# Replacements in a minibinder against a bacterial GIY-YIG nuclease family protein

The target is a bacterial GIY-YIG nuclease family protein.

Target sequence: MTTEKRKQLKDAYRDRHPEMGVLFFRCTPTSETFLMSATDIPAKFNHLRFQLADGLCPNKRLQELWKEYGEAAFETGTVKTLKYDDPNADHTEDLELLLELCLLDDPSSQRLWK

Starting binder: QSLAERVRNGEAEISEELILEFYREARRRFRDLSSSEQRRAFLIYVREVFGFEDDDDIIFQFYRQYYKALKSDGGGLAEAAREVLAFLRQ

The predicted pose of the binder on its target:
């Protein structure tokens, strides 16, 4: 890999705009829905699935459901996205507000992370 | 004769003074809540007073200006009211 290509890859990674917003896990058999905000939704899904596979998910109920019904019984996806210009800015407060809106709009849902 | 009743009954127009009254009441009611509880209480209250059920952008502006004002030791609620009113009138 040339020095020019290496720099191009670093610049592209720095300027990434991953999907940001609120994600969900829904256990289809029980209709239990777990919500979480994330600055990088695909990366957060990968991290959560790793935790669930290892039995290390901090949400006891989600871990129990995952063990009982398996990954195939879950629907996952994005509830709402947060539009942003600068991926390197601090989006914490906006994401917490967006999560709160999603929870209010779906009273049957709960926070994945307490 | 809550703020919600005054606005929803058409007894008060949305003005800088009304928004400032809303912000001062929110600060008074919610000052001792955790950050998560304040966000939830604020969202419920702004919808109760002004409606805005399907207008996330407006609700975000109300909250962003409120939060910004609280970071400046509360002295900025009048500025927050002006900024939100300007947003509403665009």
């Amino acid at each position: 890999m040339t020095t020019e290509k290496r720099k191009q890859l670093k610049d592209a990674y720095r300027d990434r705009h991953p999907e940001m917003g609120v994600l969900f896990f829904r256990c289809t058999p029980t209709s239990e829905t777990f919500l979480m905000s994330a600055t990088d939704i695909p990366a957060k899904f990968n991290h959560l699935r790793f935790q669930l596979a290892d039995g290390l998910c901090p949400n006891k109920r989600l871990q129990e459901l995952w063990k009982e019904y398996g990954e195939a019984a879950f629907e996952t996806g994005t509830v709402k996205t947060l539009k942003y210009d600068d991926p390197n800015a601090d989006h914490t407060e906006d994401l917490e507000l967006l999560l709160e809106l999603c929870l209010l709009d779906d009273p049957s849902s709960q926070r994945l992370w307490k | 004769q809550s703020l919600a009743e005054r606005v929803r009954n058409g007894e008060a127009e949305i003005s800088e003074e009304l928004i400032l009254e809303f912000y001062r009441e929110a600060r008074r009611r919610f000052r001792d809540l955790s950050s998560s509880e304040q966000r939830r209480a604020f969202l419920i209250y702004v919808r109760e007073v002004f409606g805005f059920e399907d207008d996330d952008d407006i609700i975000f502006q109300f909250y962003r200006q409120y939060y910004k004002a609280l970071k400046s030791d509360g002295g900025g609620l009048a500025e927050a009211a002006r900024e939100v009113l300007a947003f509403l009138r665009q």

All structures and outcomes here are predictions from a structural model, unverified by experiment.

## Y63→Q and R64→Y

Together, these replacements are predicted to severely compromise affinity for the target. In the starting binder's fourth helix, Y63 hydrogen-bonds to target E93 and rests against L97, while R64 forms a salt bridge with target D94. The mutant has no reliable pose, perhaps because it gives up both a ring and a positive charge.

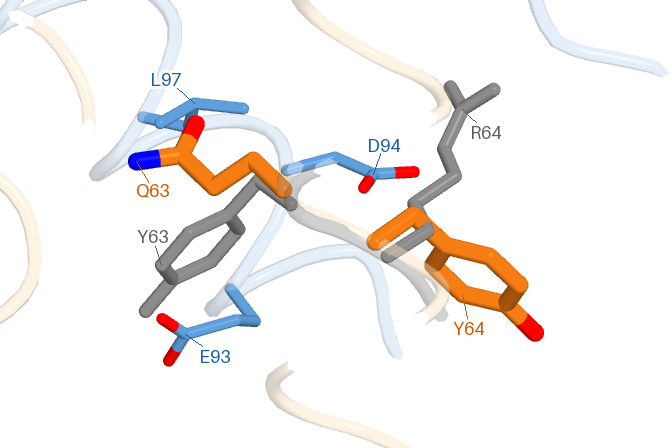
Y63→Q and R64→Y overlaid on the earlier pose near E93, D94 and L97, with old side chains gray, new ones orange and target residues blue. The close-ups each come from a single predicted structure, whose polar contacts are dashed; only those that persist from model to model count as bonds in the text.

## N9→S, F60→L and Y67→R

In this binder, the combination is predicted to boost binding. R67 turns tyrosine's contact with target E93 into a salt bridge, although binder R39 loses its own bridge to E93. L60 keeps touching target D94 and L97 but releases L98, and binder D57 gains a bridge to target K83. Position 9, in the first helix, makes no lasting contact either way. No replacement can be credited alone, and all three carry forward.

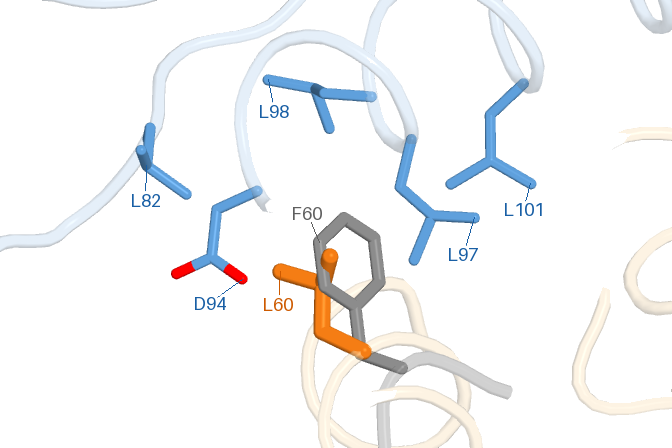
F60→L near target L82, D94, L97, L98 and L101.

## R40→Y, L43→D and D57→W

All told, this mutant is predicted to bind far more weakly than the best design so far. It removes the salt bridges from binder R40 to target E100 and from binder D57 to target K83. L43, in the third helix, lies against target E100, L101 and L104, where aspartate would probably face repulsion and costly burial. No dependable pose emerges.

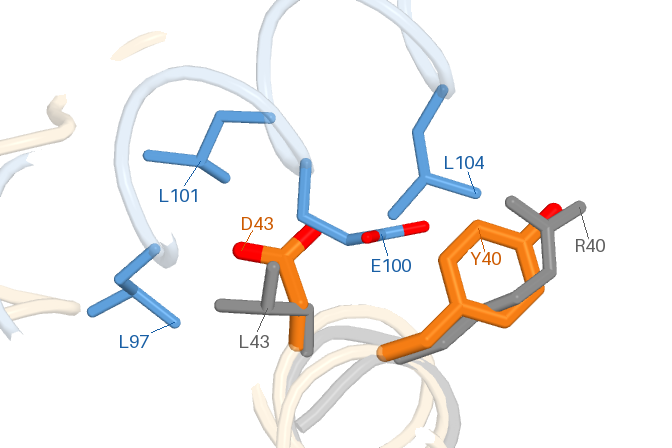
R40→Y and L43→D overlaid on the earlier pose near target L97, E100, L101 and L104.

## R40→Q, I59→L and L60→K

Once these replacements are in the sequence, affinity is expected to be much lower. Glutamine lacks the charge that pairs R40 with target E100, and lysine brings a charge to where L60 meets target D94 and L97. Binder I59 only grazes target L97 and L101. The model cannot place the mutant reliably, leaving the cause open.

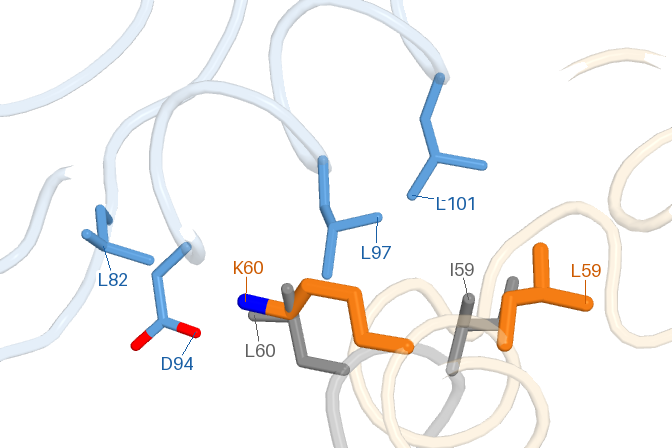
L60→K and I59→L near target L82, D94, L97 and L101.

## D56→F and R67→K

This pair is predicted to boost affinity. Binder D56, in the fourth helix, bridges to target K80 but also sits beside hydrophobic L98 and L101. F56 gives up that bridge and lies across target L97, L98 and L101, where a nonpolar ring is plausibly easier to bury. K67 loses the bridge to target E93, and binder R40 and L43 leave target L104. The ring is the likelier source of the gain, though it is not tested alone. Both replacements join the best design so far.

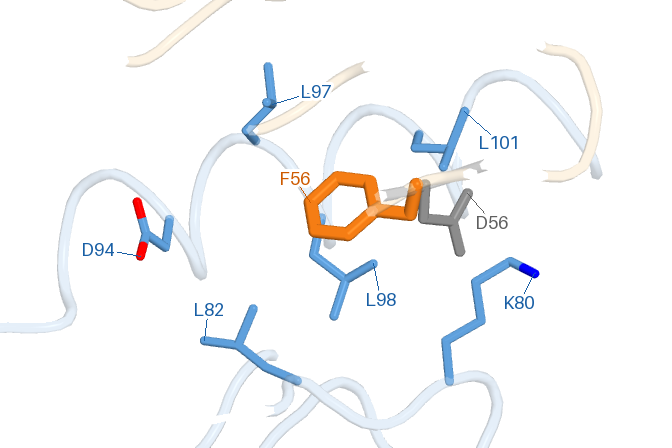
D56→F near target K80, L97, L98 and L101.

## R40→K, L43→K and Y63→K

In this binder, the three lysines are predicted to reduce binding sharply, and no trustworthy pose is found. Position 40 stays positive, but L43 and Y63 both cover target L97, with L43 also reaching L101. Despite the acidic residues nearby, charged side chains probably suit these leucines poorly.

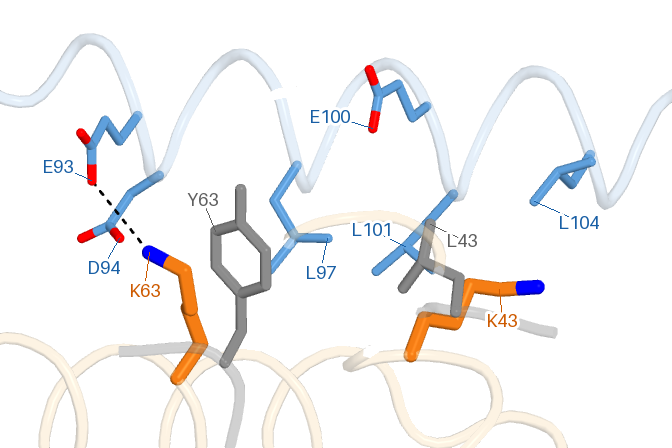
L43→K and Y63→K near target E93, L97, E100 and L101.

## I44→K, R47→N and R64→F

Overall, this mutant is predicted to bind much more weakly. It puts a charge where I44 touches target L104, and removes the charges that pair R47 with target D105 and R64 with target D94. Any of these could explain why the model finds no settled pose.

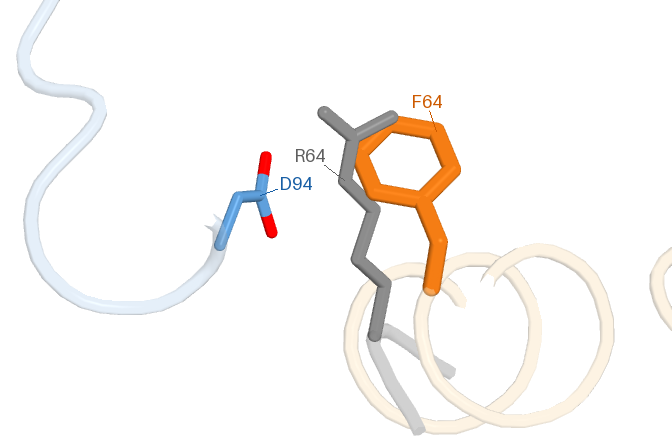
R64→F beside target D94.

## R40→K, F56→Y and D57→Y

With these replacements in place, expected affinity is far lower. K40 still touches target E100 but forms no salt bridge. Y56 keeps target L98 but trades L97 and L101 for K80 and a hydrogen bond to the T81 backbone. Y57 exchanges its bridge to target K83 for side-chain contact and backbone hydrogen bonds at T81 and K83. The new bonds apparently cannot repay the losses.

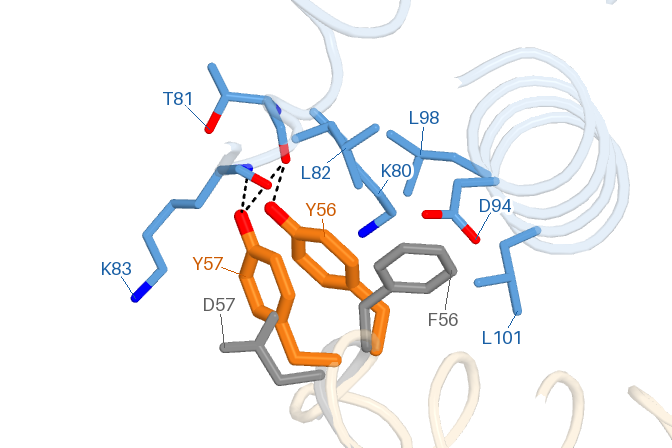
F56→Y and D57→Y near target K80, T81, K83 and L98.

## F56→Y and R64→K

These conservative replacements are predicted to compromise affinity heavily. K64 preserves the salt bridge to target D94, which points suspicion at position 56. Y56 again leaves target L97 and L101, touching L82 and L98 and hydrogen-bonding to the backbone of T81 and K83. Its hydroxyl may draw the ring toward this loop and away from the helix.

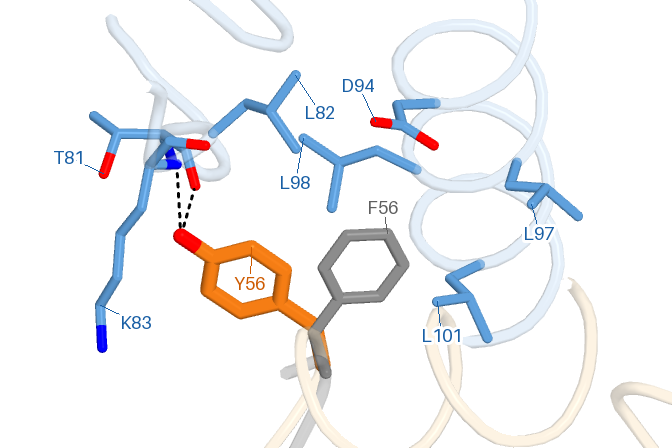
F56→Y near target T81, L82, K83, L97, L98 and L101.

## R40→E, R47→Y and K67→R

In this binder, the combination is predicted to reduce binding greatly. R40 and R47 pair the third helix with target E100 and D105. Glutamate reverses one charge and tyrosine removes the other, probably spoiling the match with this acidic surface. K67 has no lasting contact to lose. The mutant's pose is too uncertain to interpret.

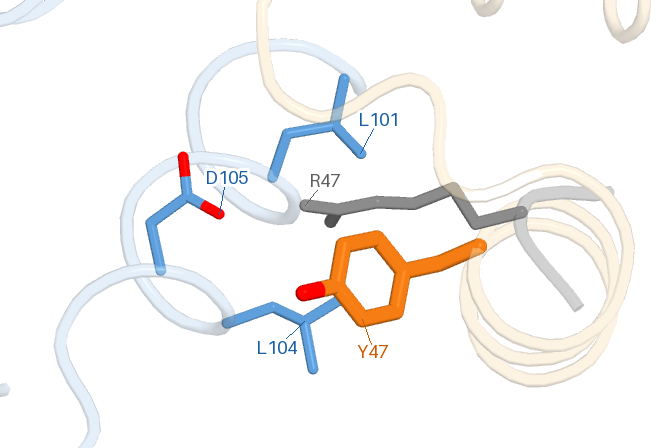
R47→Y near target L101, L104 and D105.

## S36→M and F56→K

All told, this mutant is predicted to bind far more weakly. S36 only brushes target E100 and R111, and M36 finds no stable contact. K56 touches target L98, L101 and C102 and gains a salt bridge to D105, but loses L97. The bridge may not offset the cost of placing a charge among leucines.

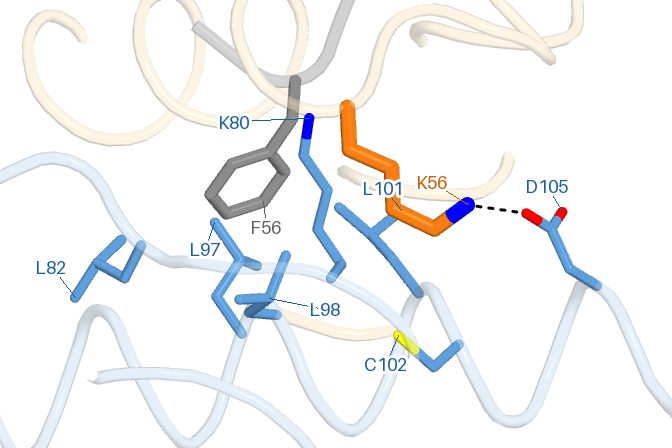
F56→K near target L97, L98, L101, C102 and D105.

## F56→L, I59→A and Y63→I

Once these replacements are made, affinity is expected to be much lower. L56 touches only target K80, leaving the leucines that F56 covers. A59 meets target L101 instead of grazing L97, and I63 keeps L97. The binder shifts, and its R39 leaves target E96 and L97 to pair with E100. Hydrophobicity alone seems insufficient, so shape probably matters too.

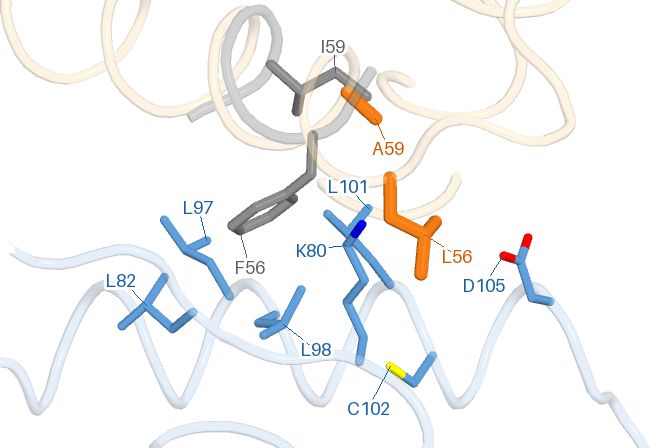
F56→L and I59→A near target K80, L97, L98 and L101.

## R40→W and I59→V

This pair is predicted to compromise affinity severely. W40 lies against target E100 and L104 but cannot form arginine's salt bridge, while V59 trades a faint touch on target L97 for contact with L101. Binder R39 now bridges to E100, which apparently does not substitute for R40.

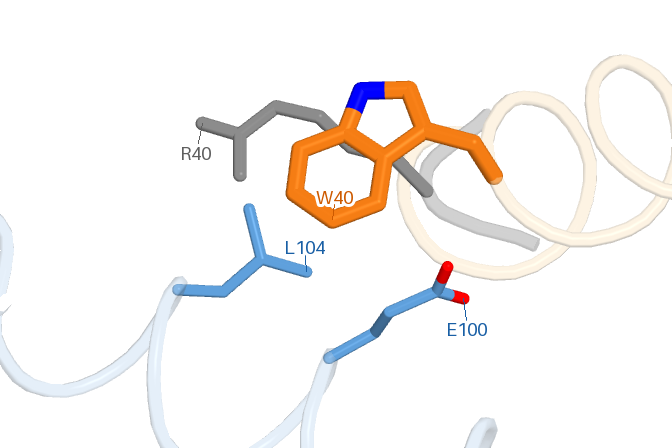
R40→W beside target E100 and L104.

## R40→E and K67→R

In this binder, these replacements are predicted to reduce binding steeply. E40 leaves target E100 and touches L104, while binder R39 again bridges to E100. Position 67 makes no lasting contact with either side chain, so the charge reversal beside E100 is the likely cause.

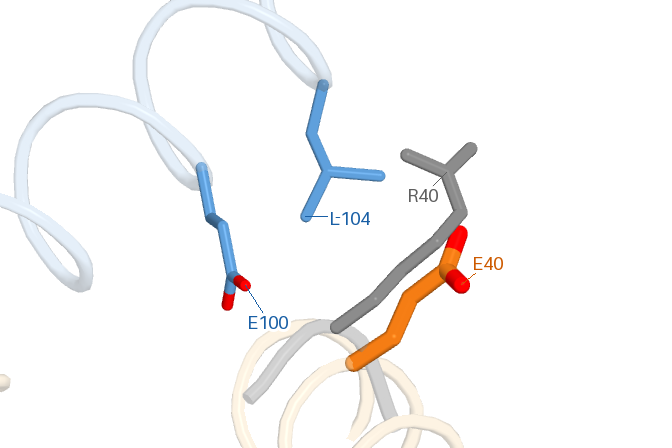
R40→E beside target E100 and L104.

## R40→Y and L60→R

On balance, this mutant is predicted to bind more weakly. Y40 gives up target E100 for L104, and binder D57 loses its bridge to target K83. R60 bridges to target D94 and touches L97, while binder R39 and K67 gain bridges to E100 and E93. These gains may explain why the drop is milder than in other mutants at position 40.

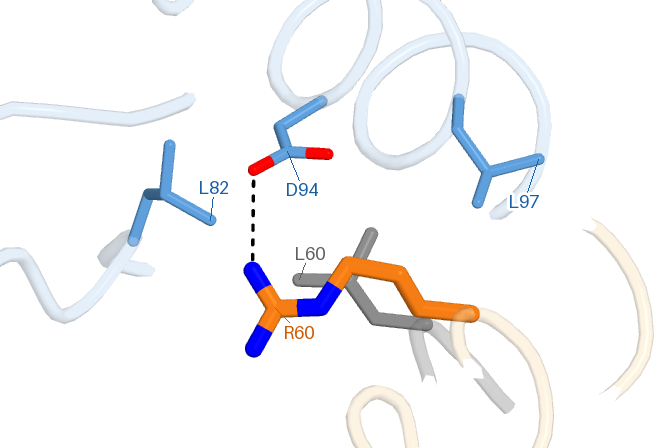
L60→R near target L82, D94 and L97.

## F56→A and Y63→G

With this pair in the sequence, affinity is expected to be lower. A56 touches only target K80, and G63 scarcely reaches target L97, so removing both rings probably leaves the leucines poorly covered. The contacts do not explain why this costs less than the mutants with tyrosine, lysine or leucine at position 56.

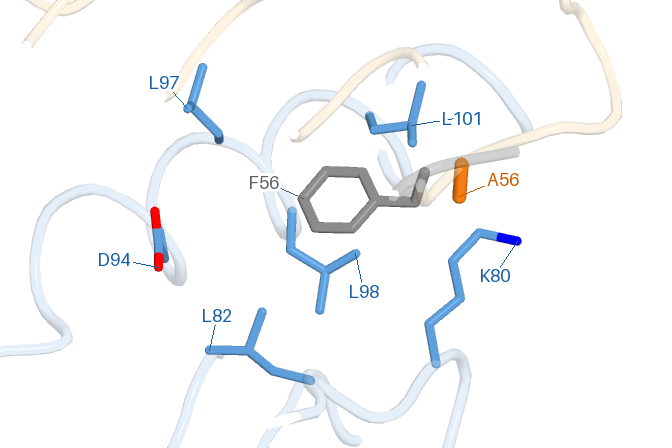
F56→A near target K80, L97, L98 and L101.

## What this target wants from a binder

The best design overall carries N9→S, D56→F, F60→L and Y67→K. It has a confidently modelled interface and is predicted to bind far more strongly than the starting binder.

Final binder: QSLAERVRSGEAEISEELILEFYREARRRFRDLSSSEQRRAFLIYVREVFGFEDDFDIILQFYRQYKKALKSDGGGLAEAAREVLAFLRQ

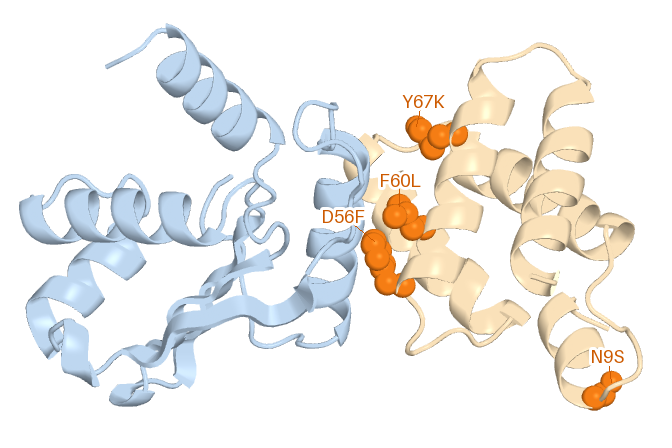
The final complex, with the target pale blue, the binder pale orange and side chains that differ from the start as orange spheres.

The predictions favor hydrophobic cover for target L97, L98, L101 and L104, supplied by binder L43, I44, F56 and Y63. At position 56, phenylalanine appears in the best design, ahead of variants with aspartate, tyrosine, lysine, leucine or alanine.

Around this patch, they favor complementary charges: binder R39 with target E96, R40 with E100, R47 with D105, R64 with D94, and D57 with K83. Every mutant that replaces R40 fares worse, even with lysine. Binder L60 also touches D94, while position 67 needs no lasting contact.

The predictions argue against charges on the leucine patch, acid beside target E100, and trading hydrophobic cover for hydrogen bonds to the target's loop. Because the replacements always come in groups, each single-position preference remains an inference.